# An antibody interface with a YolD-like protein

The starting design is an antibody Fv modelled against a YolD-like family protein from Flavobacteriales. Its heavy chain lies mainly across the target's strands and adjoining loops, while its light chain meets a helix.

Target: MKTTTLAGTPTLIQKEDIPNLRFPKEPLQRSKDEQSILRKTLRDSMVLGNIHHRKIRIVFQDEEGIKEVRTTIWAADDRFIVLKKGVSIPVDRVVEITF

Starting design: VH: QVQLQQSGPRLVRPSQTLSLTCAISGDSVSNRAYGWSWIRQSPSRGLEWLGRTFFVPYQFNEYAVSVKSRITVNPDTSRNQFTLQLNSVTPEDTALYYCARITDIDNLLLFDYWGQGTLVTVSS VL: QSALTQPASVSGSPGQSITISCTGTSSDVGIDGDVTWYQQHPDKAPKVLLYYVSKRISGVSSRFSGSKSGNTASLTISGLQAEDQADYHCSSNSIISPYVFGGGTKLTVL

Predicted starting complex, target first:
Amino acid sequence: MKTTTLAGTPTLIQKEDIPNLRFPKEPLQRSKDEQSILRKTLRDSMVLGNIHHRKIRIVFQDEEGIKEVRTTIWAADDRFIVLKKGVSIPVDRVVEITF
Amino acid sequence: QVQLQQSGPRLVRPSQTLSLTCAISGDSVSNRAYGWSWIRQSPSRGLEWLGRTFFVPYQFNEYAVSVKSRITVNPDTSRNQFTLQLNSVTPEDTALYYCARITDIDNLLLFDYWGQGTLVTVSS
Amino acid sequence: QSALTQPASVSGSPGQSITISCTGTSSDVGIDGDVTWYQQHPDKAPKVLLYYVSKRISGVSSRFSGSKSGNTASLTISGLQAEDQADYHCSSNSIISPYVFGGGTKLTVL
């Protein structure tokens, strides 16, 4: 099935609201191919975040559902994407990163 | 008013470790709104970024490729300061060293407050 | 060697306009990225004048303006004044570093 429902549409939030979210410890389920693509996209986002200072769309899933933020990245590694002032998103909960 | 006060030796022998301290007043090194950086300046190389640290769920450090194998930057919340350690120095590490605070201005990370600078000479 | 190329010195008389260039590569200045300009008076730390190529920090005179074309950014100082005598540094990011600097330009006001 390829149809996206309204329930699957990310809720746009501000990065300042992320500290109020709760993230399950369980990593999101991914195929091997999806995991490889996400890892590559994260590496590219870390490089481009350093050189473009552009807002990046990050889609992620907390305990309540799918959300997105559009922001620049301060730094990232394989565990966390750091946005600003202690605001971070666990990489294990990231659905998609687009530019 | 935020002030960054530097301290440390001005003469270091080759192969030793250069250690500098940046004491912060008017703000906290643990303030997650900011980052903390070391930059150096020499006539032959100009300004050169060395490394930065952010206070996040864990300490997040980034270092310049040219010094990555020899550098450590550590925040110290109990003393409200952050330090630079540069191992195995050579005369090419002779420079004026600055600490600086990183702030987010319009989604760009810039240096808004600087220490007074410490001229470090590496010589036998 | 600096990653970004600036002229070593530039001079001008009071009231004139001068331009300081900052030339990089397609991997830094030429990427659709940012250029920052710093002013540094003798025995002082640098301070930001412009960011995002042309945006002035609060309190910076409109005599300071910036532009970019291809791999070259330019800082222009109009109505040159004695207090403008300082070193000027450009900075950009690159694919390997968040901060890449030029070698600096000494501006002499005649």
């Amino acid at each position: 099935m390829k149809t996206t429902t309204l329930a699957g549409t990310p809720t746009l939030i501000q990065k300042e609201d992320i500290p109020n979210l709760r993230f399950p410890k369980e990593p999101l389920q991914r195929s091997k191919d999806e995991q490889s693509i996400l890892r590559k996209t994260l590496r590219d986002s870390m490089v481009l975040g350093n050189i473009h200072h552009r807002k990046i769309r990050i889609v992620f899933q907390d305990e309540e559902g799918i959300k997105e933020v559009r922001t620049t990245i301060w730094a990232a590694d394989d565990r966390f994407i750091v946005l600003k002032k202690g605001v971070s998103i666990p990489v294990d909960r990231v659905v998609e990163i687009t530019f | 008013q935020v002030q960054l006060q530097q301290s440390g030796p001005r003469l270091v022998r080759p192969s030793q470790t250069l250690s500098l301290t940046c004491a912060i007043s008017g703000d906290s090194v643990s303030n997650r709104a900011y980052g903390w950086s070391w930059i150096r300046q020499s006539p032959s190389r100009g300004l050169e970024w060395l490394g930065r640290t952010f206070f996040v769920p864990y300490q997040f450090n980034e270092y310049a490729v040219s010094v990555k194998s020899r550098i450590t930057v550590n925040p110290d919340t109990s003393r409200n300061q952050f330090t630079l350690q540069l191992n195995s120095v050579t005369p090419e590490d002779t420079a004026l060293y600055y600490c600086a605070r990183i702030t987010d201005i319009d989604n760009l990370l810039l240096f808004d407050y600087w220490g007074q600078g410490t001229l470090v000479t590496v010589s036998s | 060697q600096s990653a970004l190329t600036q002229p070593a010195s530039v001079s001008g008389s009071p009231g004139q306009s001068i331009t300081i260039s900052c030339t990089g590569t397609s991997s830094d200045v030429g990427i659709d990225g940012d250029v920052t300009w710093y002013q540094q008076h003798p025995d002082k730390a640098p301070k930001v004048l412009l960011y995002y190529v042309s945006k002035r920090i609060s309190g910076v005179s409109s005599r300071f303006s910036g532009s970019k074309s291809g791999n070259t950014a330019s800082l222009t100082i109009s109505g040159l004044q004695a207090e403008d005598q300082a070193d000027y540094h450009c900075s950009s990011n690159s694919i390997i570093s968040p901060y890449v600097f030029g070698g600096g330009t000494k501006l002499t006001v005649l």

Numbering runs sequentially along each chain. Heavy F54, D104 and L109 gather around target W74, heavy F60 covers target A75 to D77, and light I31, N93 and I95 touch target I51.

Structures and mutation effects alike come from a prediction model, not from measurement. Each mutant is built on and compared with the baseline, the best design so far.

## 1. Heavy A33D / light N93F

Problem: Heavy A33 touches target K85. Light N93 contacts target I51 and hydrogen-bonds to target N50's backbone. What do these mutations do?

Solution: Predicted affinity is about unchanged, so the baseline stays. Heavy D33 forms a salt bridge with target K85, while light F93 trades the asparagine's contacts for target H53. Gain and loss may cancel.

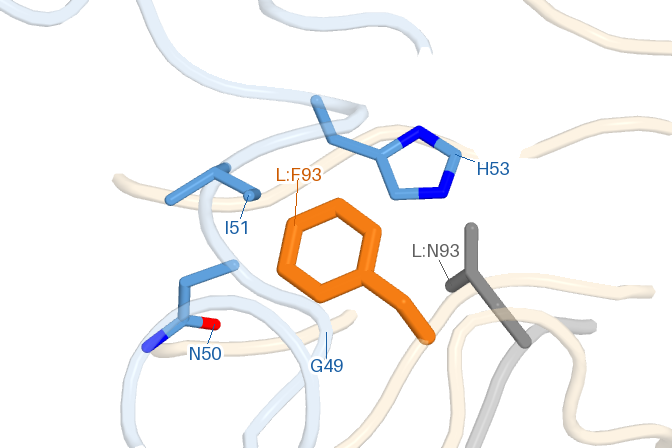
Light N93F (old side chain gray, new orange) is shown with target G49, N50, I51 and H53 (blue). Each close-up shows one of several predicted models, with close polar atoms joined by dashes; only those that persist from model to model count as bonds in the text.

## 2. Heavy R52Y / light I31M

Problem: Heavy R52 hydrogen-bonds to target W74's backbone, and light I31 rests against target I51 and H52. How do tyrosine and methionine compare?

Solution: The pair is expected to reduce affinity and is dropped. No reliable pose emerges, leaving the cause open.

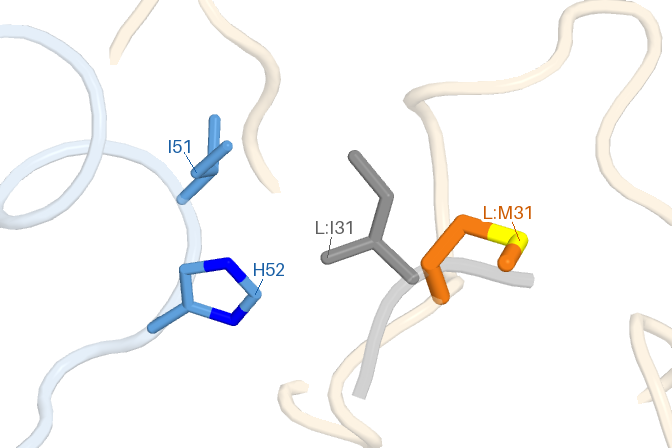
Light I31M is overlaid on the baseline pose beside target I51 and H52.

## 3. Heavy L109V / light I31H

Problem: Heavy L109 touches target W74, and light I31 meets target I51 and H52. What follows from shortening one and making the other polar?

Solution: Reduced affinity is predicted, and the baseline stands. Poorer hydrophobic packing is plausible, but the pose is too uncertain to show it.

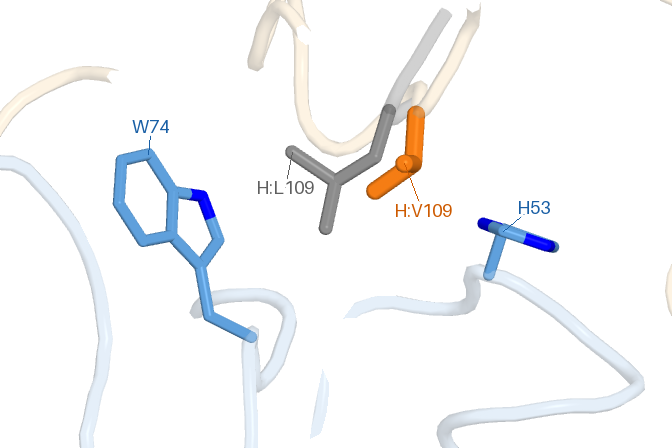
Heavy L109V is overlaid on the baseline pose near target H53 and W74.

## 4. Heavy V56T / light G30V

Problem: Heavy V56 sits against target V82, while light G30 has no consistent contact. What comes of adding a hydroxyl and a branched side chain, respectively?

Solution: This mutant is expected to enhance affinity greatly and becomes the baseline. Heavy T56 touches target V82 and G86, while light V30 makes no steady contact. The pose shifts: heavy N107 gains a hydrogen bond to target K84, and heavy R52 loses its bond to target W74. Threonine may suit the polar backbone around target G86, but neither mutation can be credited separately.

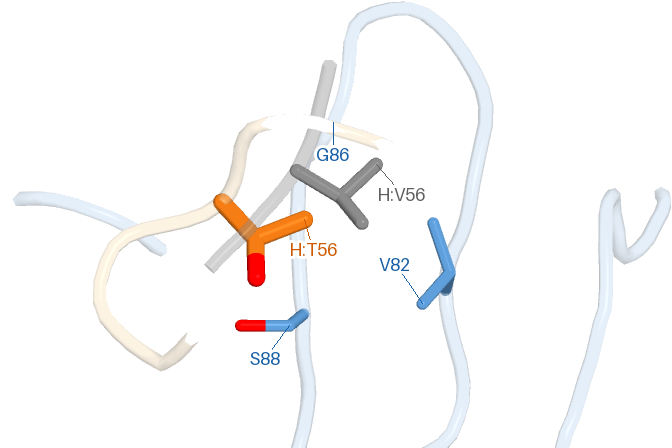
Heavy V56T appears with target V82, G86 and S88.

## 5. Heavy D104M

Problem: Heavy D104 hydrogen-bonds to target W74 and lies against target W74 and K84. How does methionine fare there?

Solution: It is expected to reduce affinity sharply, so aspartate stays. No dependable pose results. Methionine probably cannot replace a short carboxylate that accepts a hydrogen bond beside a positive lysine.

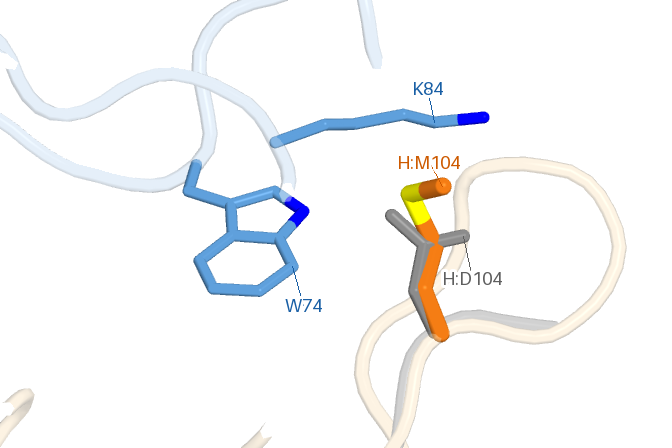
Heavy D104M is overlaid on the baseline pose with target W74 and K84.

## 6. Heavy F60I / light D34G

Problem: Heavy F60 spans target A75, A76, D77 and V82, whereas light D34 grazes target I51. What do smaller residues do?

Solution: Expected affinity falls, and neither is kept. Heavy I60 loses both target alanines, and heavy T56 loses target G86. Heavy R32 and light G33 gain contacts, but these apparently do not make up for the ring's broad coverage.

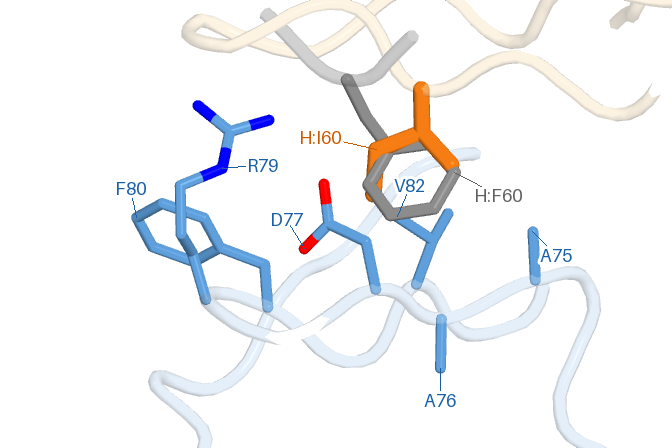
Heavy F60I is shown with target residues including A75, A76, D77 and V82.

## 7. Heavy D106N

Problem: Heavy D106 only brushes target H53. Does removing its charge matter?

Solution: Affinity is expected to stay much the same, leaving the baseline in place. Heavy N106 hydrogen-bonds to target H53 through its own backbone, which may explain why either side chain serves.

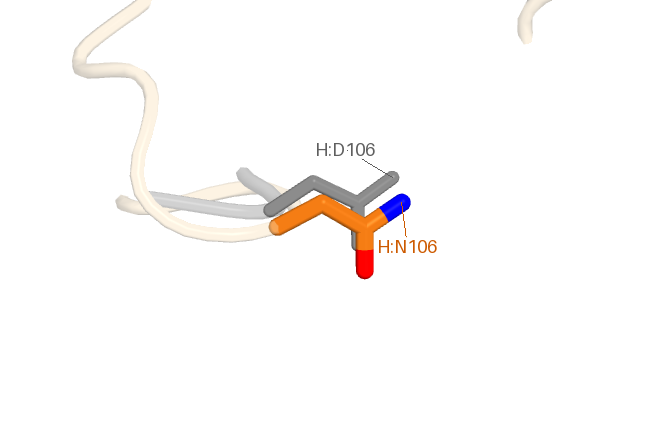
Heavy D106N is shown, with no target residue near enough to draw.

## 8. Heavy D104Y / light D32L

Problem: Heavy D104 engages target W74 and K84, and light D32 touches target I51. What happens when both aspartates are replaced?

Solution: The mutant is expected to reduce affinity and is set aside. Heavy Y104 keeps the packing but hydrogen-bonds to target T72 instead of W74. Light L32 loses steady contact, and heavy N107 loses its bond to target K84. Packing alone seems insufficient at heavy 104, though either mutation could contribute.

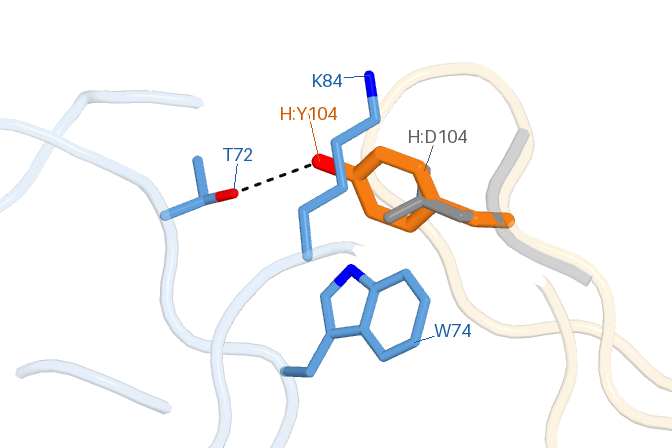
Heavy D104Y appears beside target T72, W74 and K84.

## 9. Heavy D104I/L109W

Problem: Heavy D104 and L109 both touch target W74, the aspartate also hydrogen-bonding to it. How do isoleucine and tryptophan perform?

Solution: A large reduction in affinity is predicted, so both are discarded. The pose is unresolved. Losing the aspartate may be enough, as in mutant 5, so tryptophan's effect is unknown.

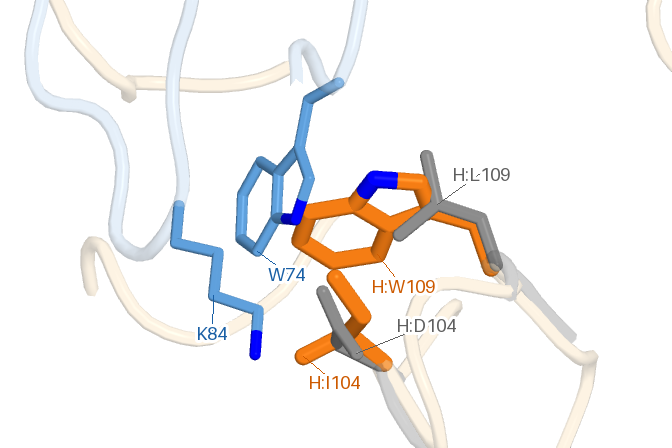
Heavy D104I/L109W is overlaid on the baseline pose by target W74 and K84.

## 10. Heavy Y58H/F60S

Problem: Heavy Y58 leans on target F80, and heavy F60 covers target A75 to D77 and V82. What do smaller polar residues bring?

Solution: They are expected to reduce affinity and are not retained. Heavy H58 still meets target F80, but heavy S60 keeps only target V82. As in mutant 6, uncovering the alanines is a likely cost.

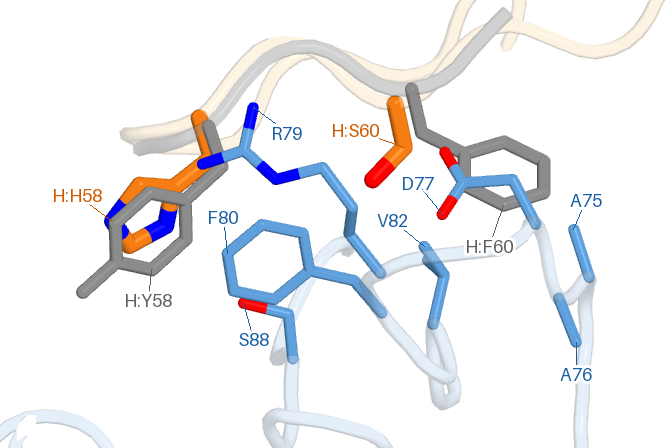
Heavy Y58H/F60S is shown with target residues including A75, A76, F80 and V82.

## 11. Heavy F54M/T56V

Problem: Heavy F54 contacts target W74 and A75, and heavy T56 contacts target V82 and G86. What results from methionine plus a return to valine?

Solution: Predicted affinity drops steeply, and the baseline holds. There is no trustworthy pose. Losing aromatic packing and undoing part of mutant 4 could both matter.

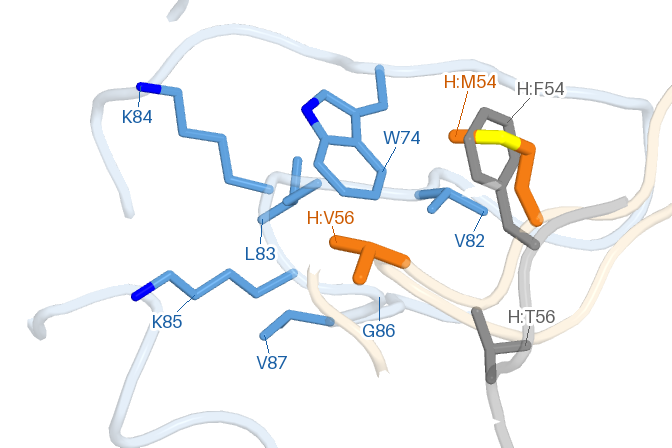
Heavy F54M/T56V is overlaid on the baseline pose near target W74 and V82 through V87.

## 12. Heavy A33L/D104P

Problem: Heavy A33 skims target W74 and K85, while heavy D104 engages target W74 and K84. What do leucine and proline change?

Solution: The pair is expected to reduce affinity greatly and is dropped. The pose is uncertain, but proline removes the carboxylate and may also distort the loop.

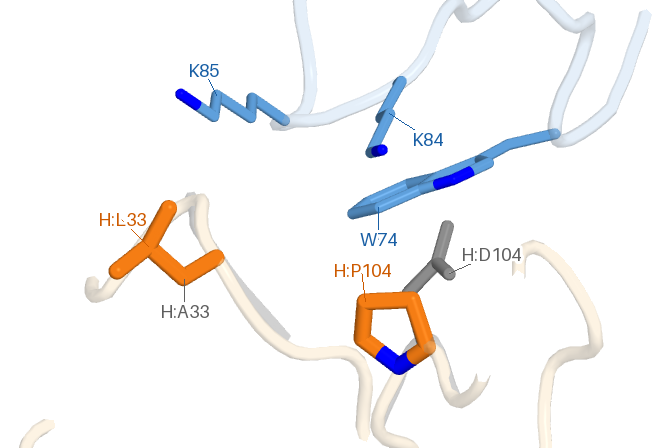
Heavy A33L/D104P appears with target W74, K84 and K85.

## 13. Heavy N61R/L109Y

Problem: Heavy N61 has no regular target partner, and heavy L109 touches target W74. How are larger residues received?

Solution: Much lower affinity is expected, so neither carries forward. Tyrosine might crowd target W74, but without a reliable pose the arginine cannot be excluded as the cause.

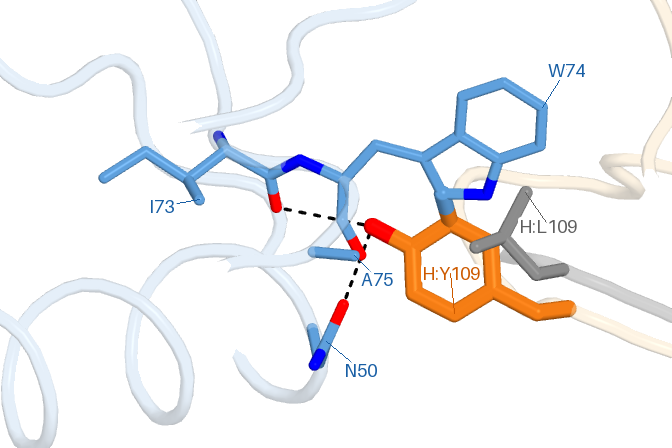
Heavy L109Y is shown with target N50, I73, W74 and A75.

## 14. Heavy Q59G

Problem: Heavy Q59 makes glancing contact with target R79. What does removing its side chain do?

Solution: The mutation is expected to enhance affinity and joins the baseline. The backbone of heavy G59 hydrogen-bonds to target R79, perhaps because glycine's flexibility lets the loop turn toward it.

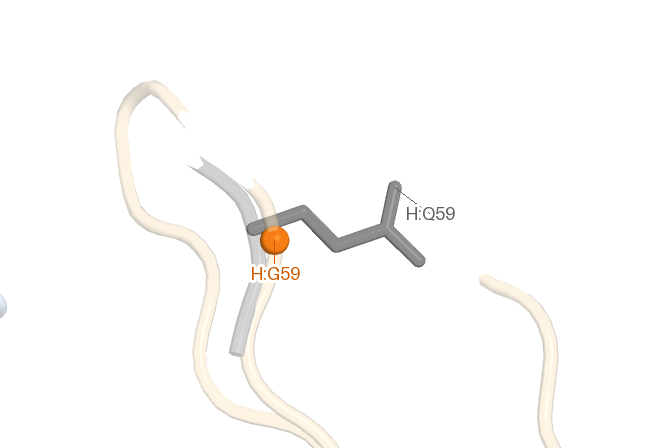
Heavy Q59G is shown, with no target residue within drawing range.

## 15. Light D34G/N93I

Problem: Light D34 and N93 both now rest against target I51. How do glycine and isoleucine compare?

Solution: Enhanced affinity is predicted, and both enter the baseline. Light I93 meets target V47, while light G34 scarcely reaches target I51. Light Y52 gains contact with target I51 and loses a hydrogen bond to target H53. Nonpolar packing probably suits this helix face, though the mutations' contributions are not separated.

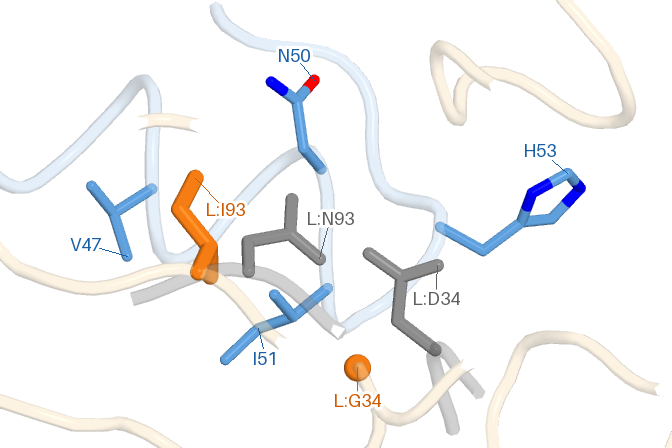
Light D34G/N93I appears with target V47, N50, I51 and H53.

## 16. Light I96S/P98A

Problem: Neither light I96 nor light P98 consistently touches the target. What effect do serine and alanine have?

Solution: Expected affinity is essentially unchanged, and the baseline is kept. Neither new residue makes steady contact, which probably explains the tolerance.

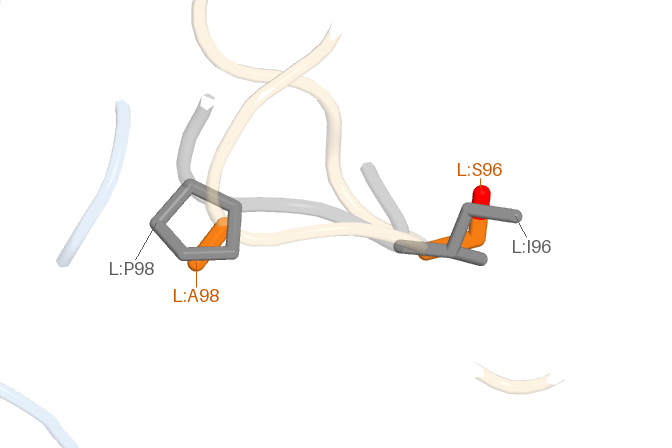
Light I96S/P98A is shown, with no target residue close enough to include.

## What the target wants

The best design is mutant 15, carrying heavy V56T/Q59G and light G30V/D34G/N93I. Its interface is confidently modelled, and its predicted affinity is far above the starting design's.

Final design: VH: QVQLQQSGPRLVRPSQTLSLTCAISGDSVSNRAYGWSWIRQSPSRGLEWLGRTFFTPYGFNEYAVSVKSRITVNPDTSRNQFTLQLNSVTPEDTALYYCARITDIDNLLLFDYWGQGTLVTVSS VL: QSALTQPASVSGSPGQSITISCTGTSSDVVIDGGVTWYQQHPDKAPKVLLYYVSKRISGVSSRFSGSKSGNTASLTISGLQAEDQADYHCSSISIISPYVFGGGTKLTVL

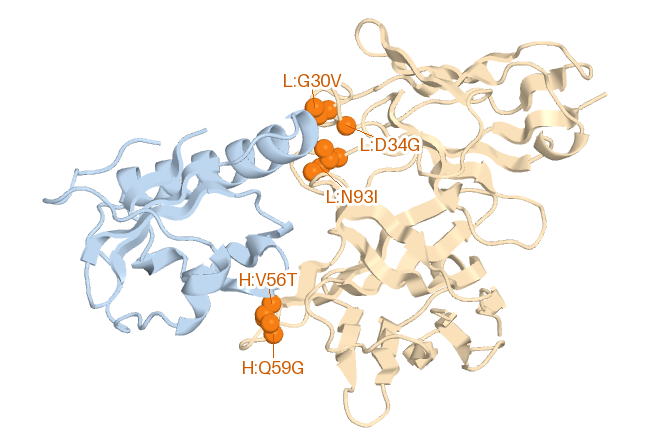
The final complex shows the target in pale blue and the binder in pale orange, with side chains that differ from the start as orange spheres.

The predictions favor surrounding target W74 with aromatic heavy F54, medium-sized hydrophobic heavy L109 and acidic heavy D104. The aspartate, which also forms a salt bridge with target K84 in the final model, has the clearest support, since the other two were changed only in pairs.

Nearby, the models favor rings at heavy 58 and 60, against target F80 and the A75–A76 patch. They also prefer a small polar threonine at heavy 56 and glycine at heavy 59, whose backbone reaches target R79. On the helix, they favor nonpolar contact: light I93 meets target V47, and light V30 and Y52 end up against target I51.

The predictions argue against replacing heavy D104 and, less directly, against removing the rings at heavy 54 and 60 or resizing heavy L109.